Nanobody edits against an RHS repeat domain-containing protein

The target is an RHS repeat domain-containing protein from Gammaproteobacteria.

Target sequence, possibly a single domain: VNTRYEYDGLGNLTRLVSPDSGTTTFEHDAAGNVIRRTDARGTVTEYRYDALNRLIERHSPSDPSLDVQYRYDLTADGNKGIGRL

Starting nanobody, numbered sequentially along the chain: QVQLQESGGGLVQAGGSLRLSCAASGTIGRNDLMGWYRQAPGKERELVASISYSGDTDYADSVKGRFTISRDNAKNTVYLQMNSLKPEDTAVYYCAVLTLGSSPELPPKRYWGQGTQVTVSS

Folding the sequences together gives this model.
């Protein structure tokens, strides 16, 4: 039993069918960033990006208490600002 | 954080064969896909083949039966064996890793190599 993967005409992964976890779907913006993930239970996670295509928000419509914002400080070490809950 | 280096491109006559290689630096997880994309002049980049850590493969219809993707997980390296090459296979071929992660905290992210030119003469 194999995992199946489906892609759109631009090569973005749109659907993953796992024998263990079921079907997960992905939607993309024009730059190819994933903006929405829907798992087999119907749970949706949404993602927003800044103009540099860096993740700035993870949104959980079914439980907004899990929402996360990501802030980027332009330091000498570069931008490593993956945020936390 | 994943860096990719392709090799094996070049010029070949129609009907010939080439083997592309791509070594990944950094950590490739069990959920991560490796694959090859191509972009011909004036066309959109398209998926050619992908392979999961466990060896599940997908191919574009235009290459099925002619191309074979494989990976060596110990070396974090993916290969594309291209047989029966046609002029329409001429393109820049890009290695890619898609990180799927183990949780929804981070969205999938694709990393690209710099590309290697494949030219098939008629």
């Amino acid at each position: 039993v194999n995992t199946r993967y489906e892609y759109d005409g631009l090569g973005n992964l749109t659907r993953l069918v796992s024998p263990d976890s079921g079907t997960t779907t992905f939607e993309h913006d024009a730059a190819g960033n994933v903006i929405r993930r829907t798992d087999a239970r119907g749970t949706v996670t949404e993602y927003r990006y800044d103009a540099l295509n860096r993740l700035i928000e993870r949104h959980s419509p079914s439980d907004p208490s899990l929402d996360v914002q990501y802030r980027y400080d332009l330091t000498a070490d570069g931008n490593k600002g993956i945020g936390r809950l | 954080q994943v860096q990719l280096q392709e090799s094996g491109g070049g010029l070949v006559q129609a009907g010939g064969s080439l083997r592309l290689s791509c070594a990944a630096s950094g950590t490739i997880g069990r959920n991560d896909l490796m694959g090859w994309y191509r972009q011909a002049p004036g066309k959109e980049r398209e998926l050619v083949a992908s392979i999961s850590y466990s060896g599940d493969t997908d191919y574009a219809d235009s290459v099925k039966g002619r191309f074979t993707i494989s990976r060596d997980n110990a070396k974090n390296t993916v290969y594309l064996q291209m047989n029966s090459l046609k002029p329409e296979d001429t393109a820049v071929y890009y290695c890619a890793v898609l990180t799927l992660g183990s949780s929804p905290e981070l969205p999938p992210k694709r990393y690209w190599g710099q590309g290697t030119q494949v030219t098939v003469s008629s």

All binding outcomes here are computed from the interfaces of predicted structures, and nothing is measured.

The first mutant carries L33V, P104I and P107M, and is predicted to bind far more weakly than the starting design, our initial reference. In the reference, binder Leu33 in CDR1 rests on target Tyr5. In CDR3, Pro104 meets target Arg37 and hydrogen-bonds through its backbone to target Tyr47, while Pro107 lies against target Tyr47, Tyr49 and Leu55. The mutant has no reliable pose, and no single edit can be blamed.

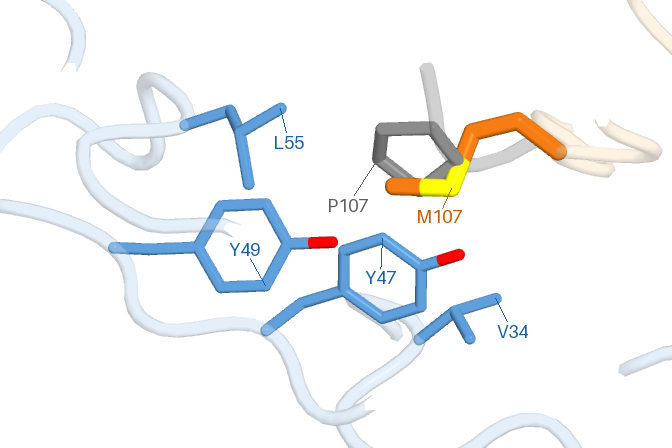
P107M, with the old side chain gray, the new one orange, and target Val34, Tyr47, Tyr49 and Leu55 blue. The close-ups each come from a single predicted structure, whose polar contacts are dashed; some don't hold up in repeat predictions, and the text doesn't count them.

With R110N alone, in CDR3, computed binding goes down sharply. Binder Arg110 hydrogen-bonds to the backbone of target Gly11. Asparagine may be too short to reach it, though the mutant's placement is too uncertain to check.

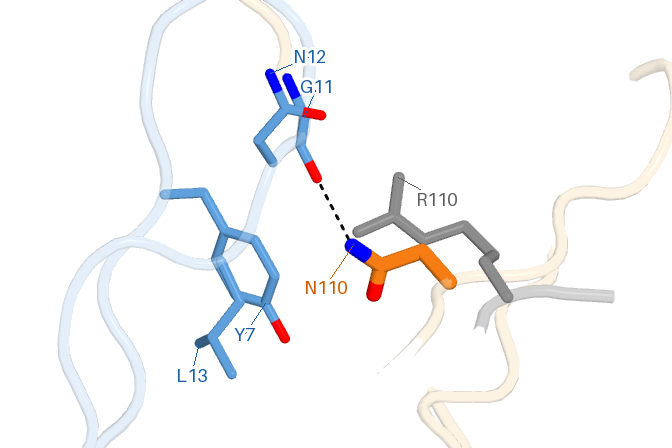
R110N beside target Tyr7, Gly11, Asn12 and Leu13.

Combining L33D, L98I and P104V is computed to be highly unfavorable. Binder Leu33 and Leu98 (CDR3) originally contact target Tyr5 and Leu13, respectively, and the new contacts are unresolved. A charge beside an aromatic ring could be costly, as could losing the rigidity of binder Pro104.

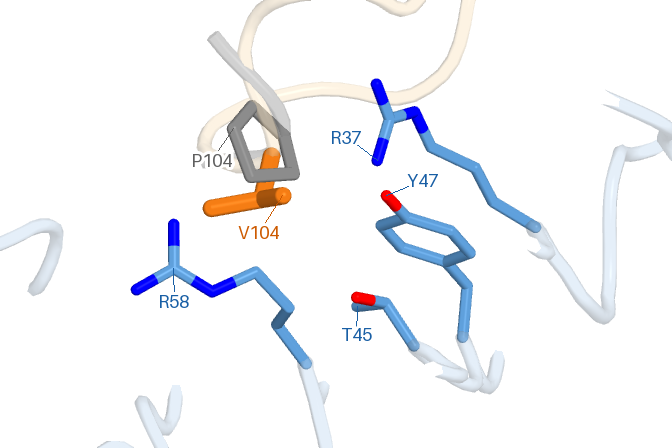
P104V among target Arg37, Thr45, Tyr47 and Arg58.

S50A, in CDR2, leaves predicted binding about the same and is not kept. Binder Ser50 hydrogen-bonds to target Tyr7, whereas alanine only grazes it. The bond apparently adds little, perhaps because both hydroxyls could bond to water instead.

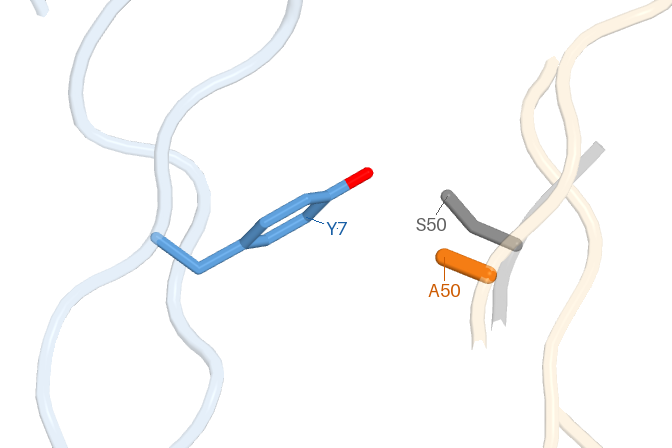
S50A next to target Tyr7.

S52Y, also in CDR2, is predicted to destabilize the complex greatly. Binder Ser52 sits against target Tyr5, and with tyrosine there, no dependable arrangement emerges. A likely reading is that the ring needs more room than this spot offers.

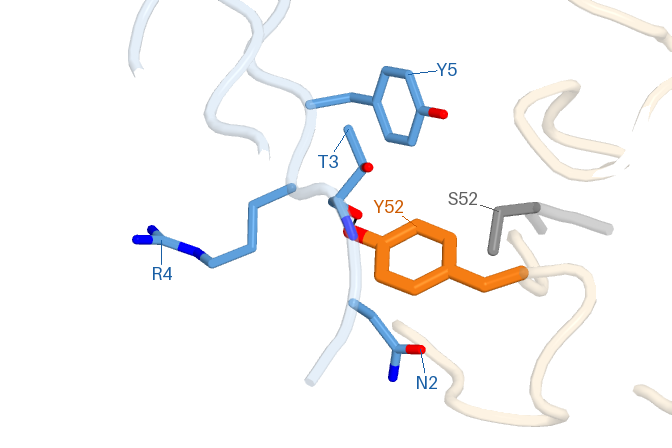
S52Y with target Asn2, Thr3, Arg4 and Tyr5.

For S52E, L100K and P108V together, predicted binding is much weaker. In the reference CDR3, Leu100 touches target Leu13, and Pro108 fits against target Phe26 and Val34. The mutant cannot be placed with confidence. It brings charges toward target Tyr5 and Leu13 and removes a proline, and any of these changes could hurt.

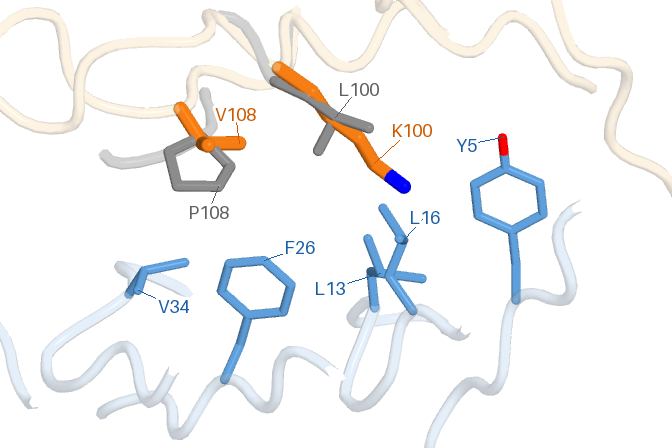
L100K and P108V, overlaid on the reference pose, with target Tyr5, Leu13, Leu16, Phe26 and Val34.

The CDR3 mutant with L100I, P104S and E105D is predicted to bind more weakly. Binder Ile100 keeps target Leu13, adds Tyr5 and Leu16, and makes a backbone hydrogen bond to target Arg37. Binder Ser104 trades the proline's contacts for a backbone hydrogen bond to target Arg58, and Asp105 forms a salt bridge with that arginine, which Glu105 only brushed.

Elsewhere, binder Arg30, Asn31 and Asp56 gain polar contacts, but framework Tyr37 and Glu44 lose their packing on target Gly11 and Leu10, and binder Ser50 loses its hydrogen bond. The interface seems to shift, and new contacts need not repay the lost ones.

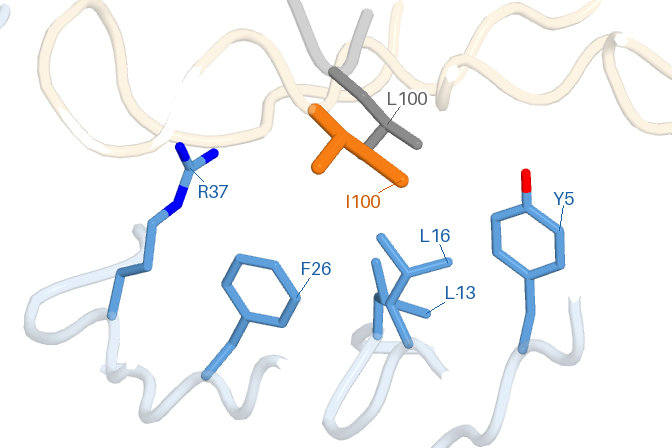
L100I amid target Tyr5, Leu13, Leu16, Phe26 and Arg37.

Computed binding drops steeply with S52L, P104T and P108V. The edits enlarge the serine facing target Tyr5 and replace the prolines against target Arg37, Phe26 and Val34. Crowding and a looser CDR3 are both plausible, but there is no trustworthy pose to distinguish them.

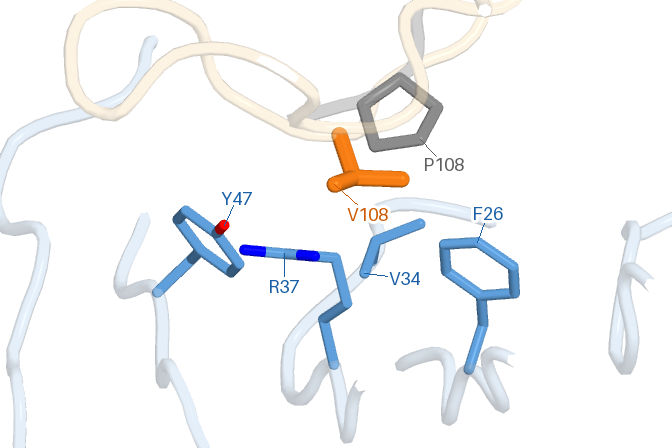
P108V near target Phe26, Val34, Arg37 and Tyr47.

S52F on its own is computed to be strongly unfavorable. As with tyrosine, the serine's contact with target Tyr5 gives way to an uncertain pose. Phenylalanine has no hydroxyl, so the shared result points toward the bulk of the ring.

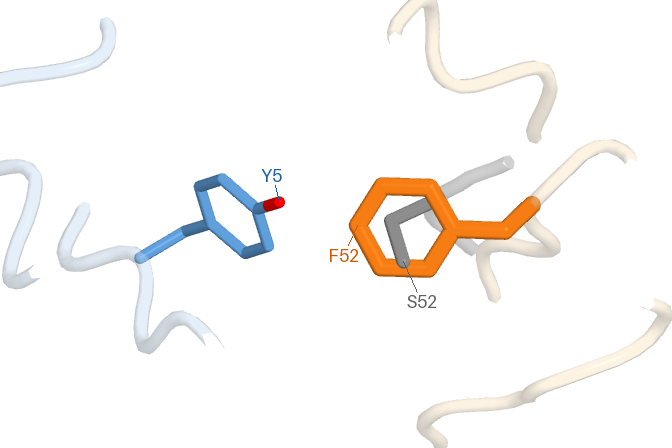
S52F beside target Tyr5.

L106V, P107G and P108L, consecutive in CDR3, make predicted binding far weaker. Binder Leu106 only skims target Tyr47 and Leu55, but the prolines cover an aromatic and aliphatic patch. No clear complex emerges, possibly because the loop loses both packing and stiffness.

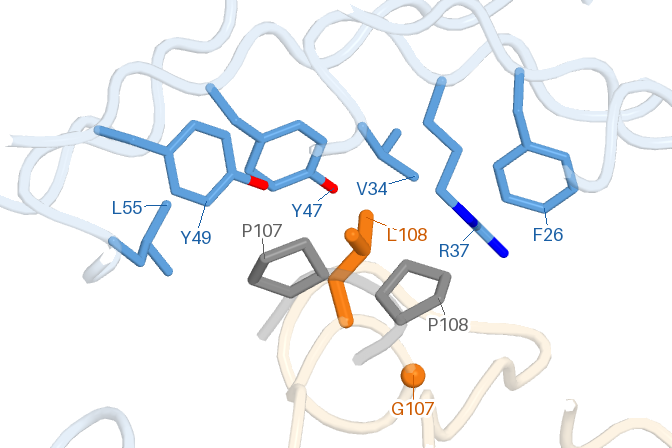
P107G and P108L with target Phe26, Val34, Arg37, Tyr47, Tyr49 and Leu55.

R110P is predicted to destabilize the complex severely. Proline cannot donate the hydrogen bond that arginine gives to target Gly11, and it may also distort the loop. Where this mutant would sit remains unclear.

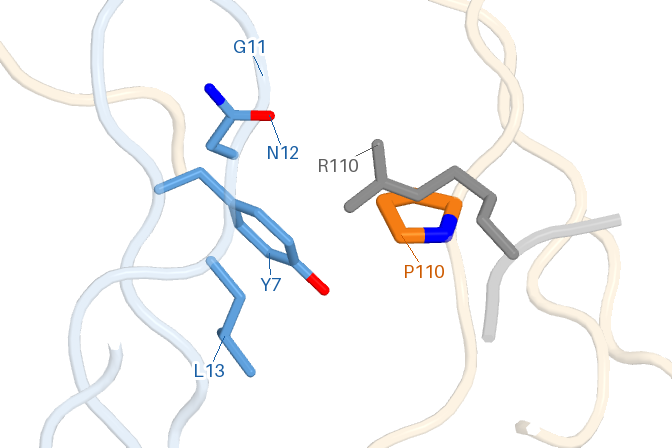
R110P near target Tyr7, Gly11, Asn12 and Leu13.

The mutant bearing L33M, D56H and E105D is predicted to bind much more weakly. In the reference, binder Leu33 contacts target Tyr5, Asp56 in CDR2 contacts target Asn2, and binder Glu105 hardly engages. Without a reliable new pose, the contacts do not explain the loss.

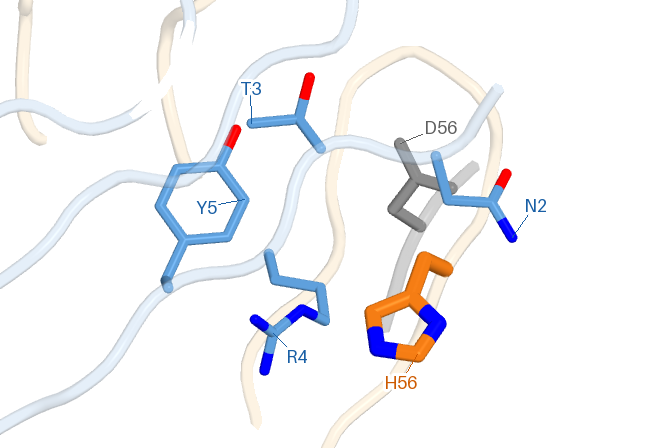
D56H alongside target Asn2, Thr3, Arg4 and Tyr5.

With S50G, P107F and R110G, computed binding falls a long way. The glycines remove side chains that hydrogen-bond to target Tyr7 and Gly11, and phenylalanine may overfill the proline's place by target Tyr47, Tyr49 and Leu55. The pose is uncertain, and these effects cannot be separated.

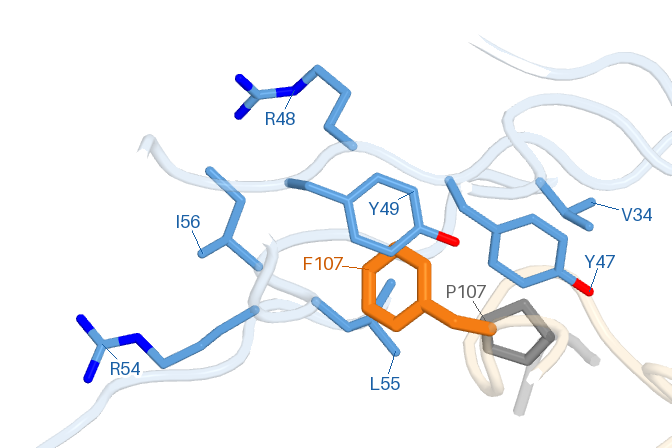
P107F, overlaid on the reference pose, with target residues including Tyr47, Tyr49 and Leu55.

The L106F mutant is predicted to bind more tightly and becomes the reference. Where leucine made only glancing contact with target Tyr47 and Leu55, binder Phe106 settles against target Leu55 and Tyr70. The larger ring probably reaches hydrophobic surface that leucine left uncovered.

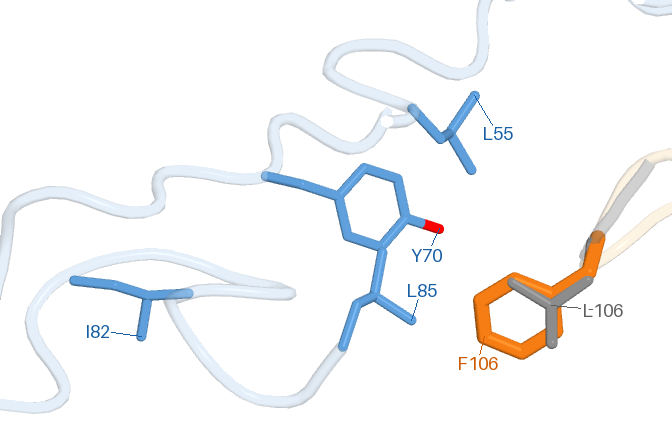
L106F among target Leu55, Tyr70, Ile82 and Leu85.

Adding S50L to this reference is computed to be very unfavorable, and the edit is dropped. The serine's hydrogen bond to target Tyr7 is no longer possible, and the pose becomes unreliable. Since alanine gave up that bond at no evident cost, leucine's size is the likelier problem.

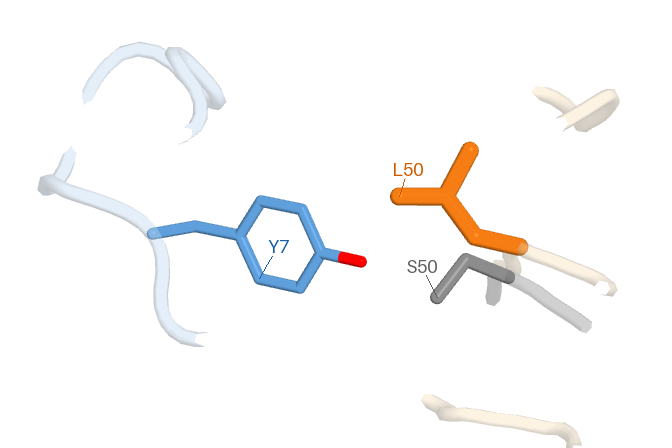
S50L next to target Tyr7.

With D58N, L98I and E105D, predicted binding is stronger, and all three join L106F in the reference. Binder Asn58 in CDR2 retains the aspartate's contact with target Tyr7 and adds a hydrogen bond to the backbone of target Tyr5, something an amide can donate. Binder Asp105 keeps the backbone hydrogen bond that Glu105 had by now made to target Arg58, and adds a salt bridge to it.

Binder Ile98 largely withdraws from target Leu13, while binder Leu33 gains contact there and Ser50 packs against target Tyr7. The polar gains may explain the result, but no edit is isolated, and both L98I and E105D also occur in mutants with weaker predicted binding.

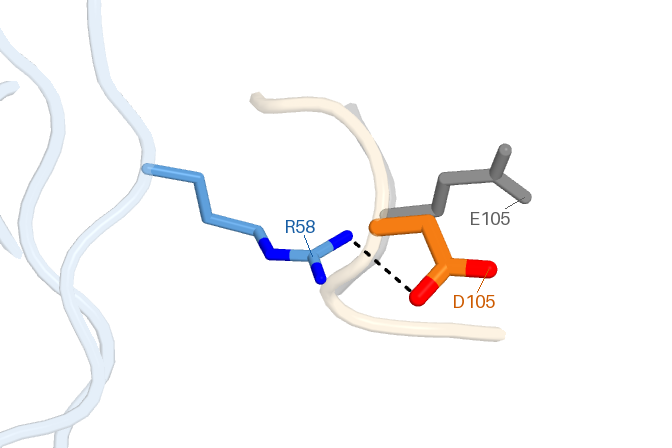
E105D beside target Arg58.

L33I, D105Q and R110G together send computed binding far down and are not kept. Binder Ile33 touches target Tyr5 and Leu13 just as leucine did. Binder Gln105, however, exchanges the interactions with target Arg58 for a backbone hydrogen bond to target Tyr70, and Gly110 loses the arginine's hydrogen bonds to target Gly11 and Asn12. These polar losses are the likely cause.

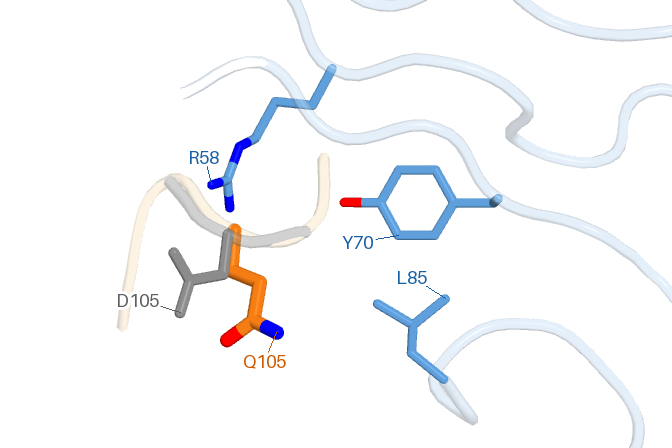
D105Q with target Arg58, Tyr70 and Leu85.

The combination of P104S, F106I and R110Y is predicted to stabilize the complex and becomes the reference. Binder Ser104 preserves the proline's packing on target Arg37 and Thr45 and its backbone hydrogen bond to target Tyr47. Binder Ile106 has no persistent contact, whereas Phe106 had come to rest on target Tyr70 and Arg84. Binder Tyr110 gives up the arginine's bonds to target Gly11 and Asn12, but hydrogen-bonds to the backbone of target Leu13 and both bonds to and lies against target His28. That may outweigh the loss at position 106, although R110Y is never tested alone.

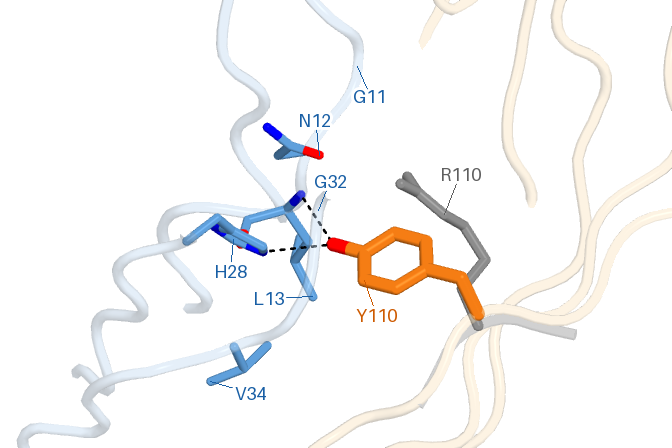
R110Y amid target Gly11, Asn12, Leu13, His28, Gly32 and Val34.

This mutant is the best design overall and is predicted to bind far more tightly than the start. It carries D58N, L98I, P104S, E105D, L106I and R110Y.

Final sequence: QVQLQESGGGLVQAGGSLRLSCAASGTIGRNDLMGWYRQAPGKERELVASISYSGDTNYADSVKGRFTISRDNAKNTVYLQMNSLKPEDTAVYYCAVITLGSSSDIPPKYYWGQGTQVTVSS

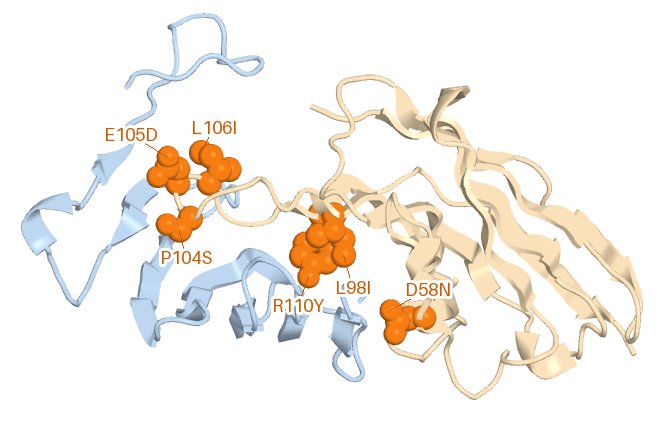
The whole final complex, with the target pale blue, the binder pale orange, and side chains that differ from the start as orange spheres.

The predictions favor a binder whose CDR3 covers the target's nonpolar patches: Leu100 on target Leu13, Pro107 on target Tyr47 and Leu55, and Pro108 on target Phe26 and Val34. Both prolines look worth keeping, though they are only replaced alongside other edits. The favored combinations also place aspartate at 105 opposite target Arg58, and a long hydrogen-bonding side chain at 110, either arginine or tyrosine. Position 104 accepts proline or, in the final combination, serine. Phenylalanine at 106 helps on its own but is not essential.

Around target Tyr5 and Tyr7, the predictions favor hydrophobic Leu33 and Leu47, polar Asn58, and small residues at binder positions 50 and 52, while framework Tyr37 and Glu44 hold the target's loop at Gly11 and Leu10. The clearest things to avoid are bulk at 50 or 52 and asparagine or proline at 110, with glycine there also suspect.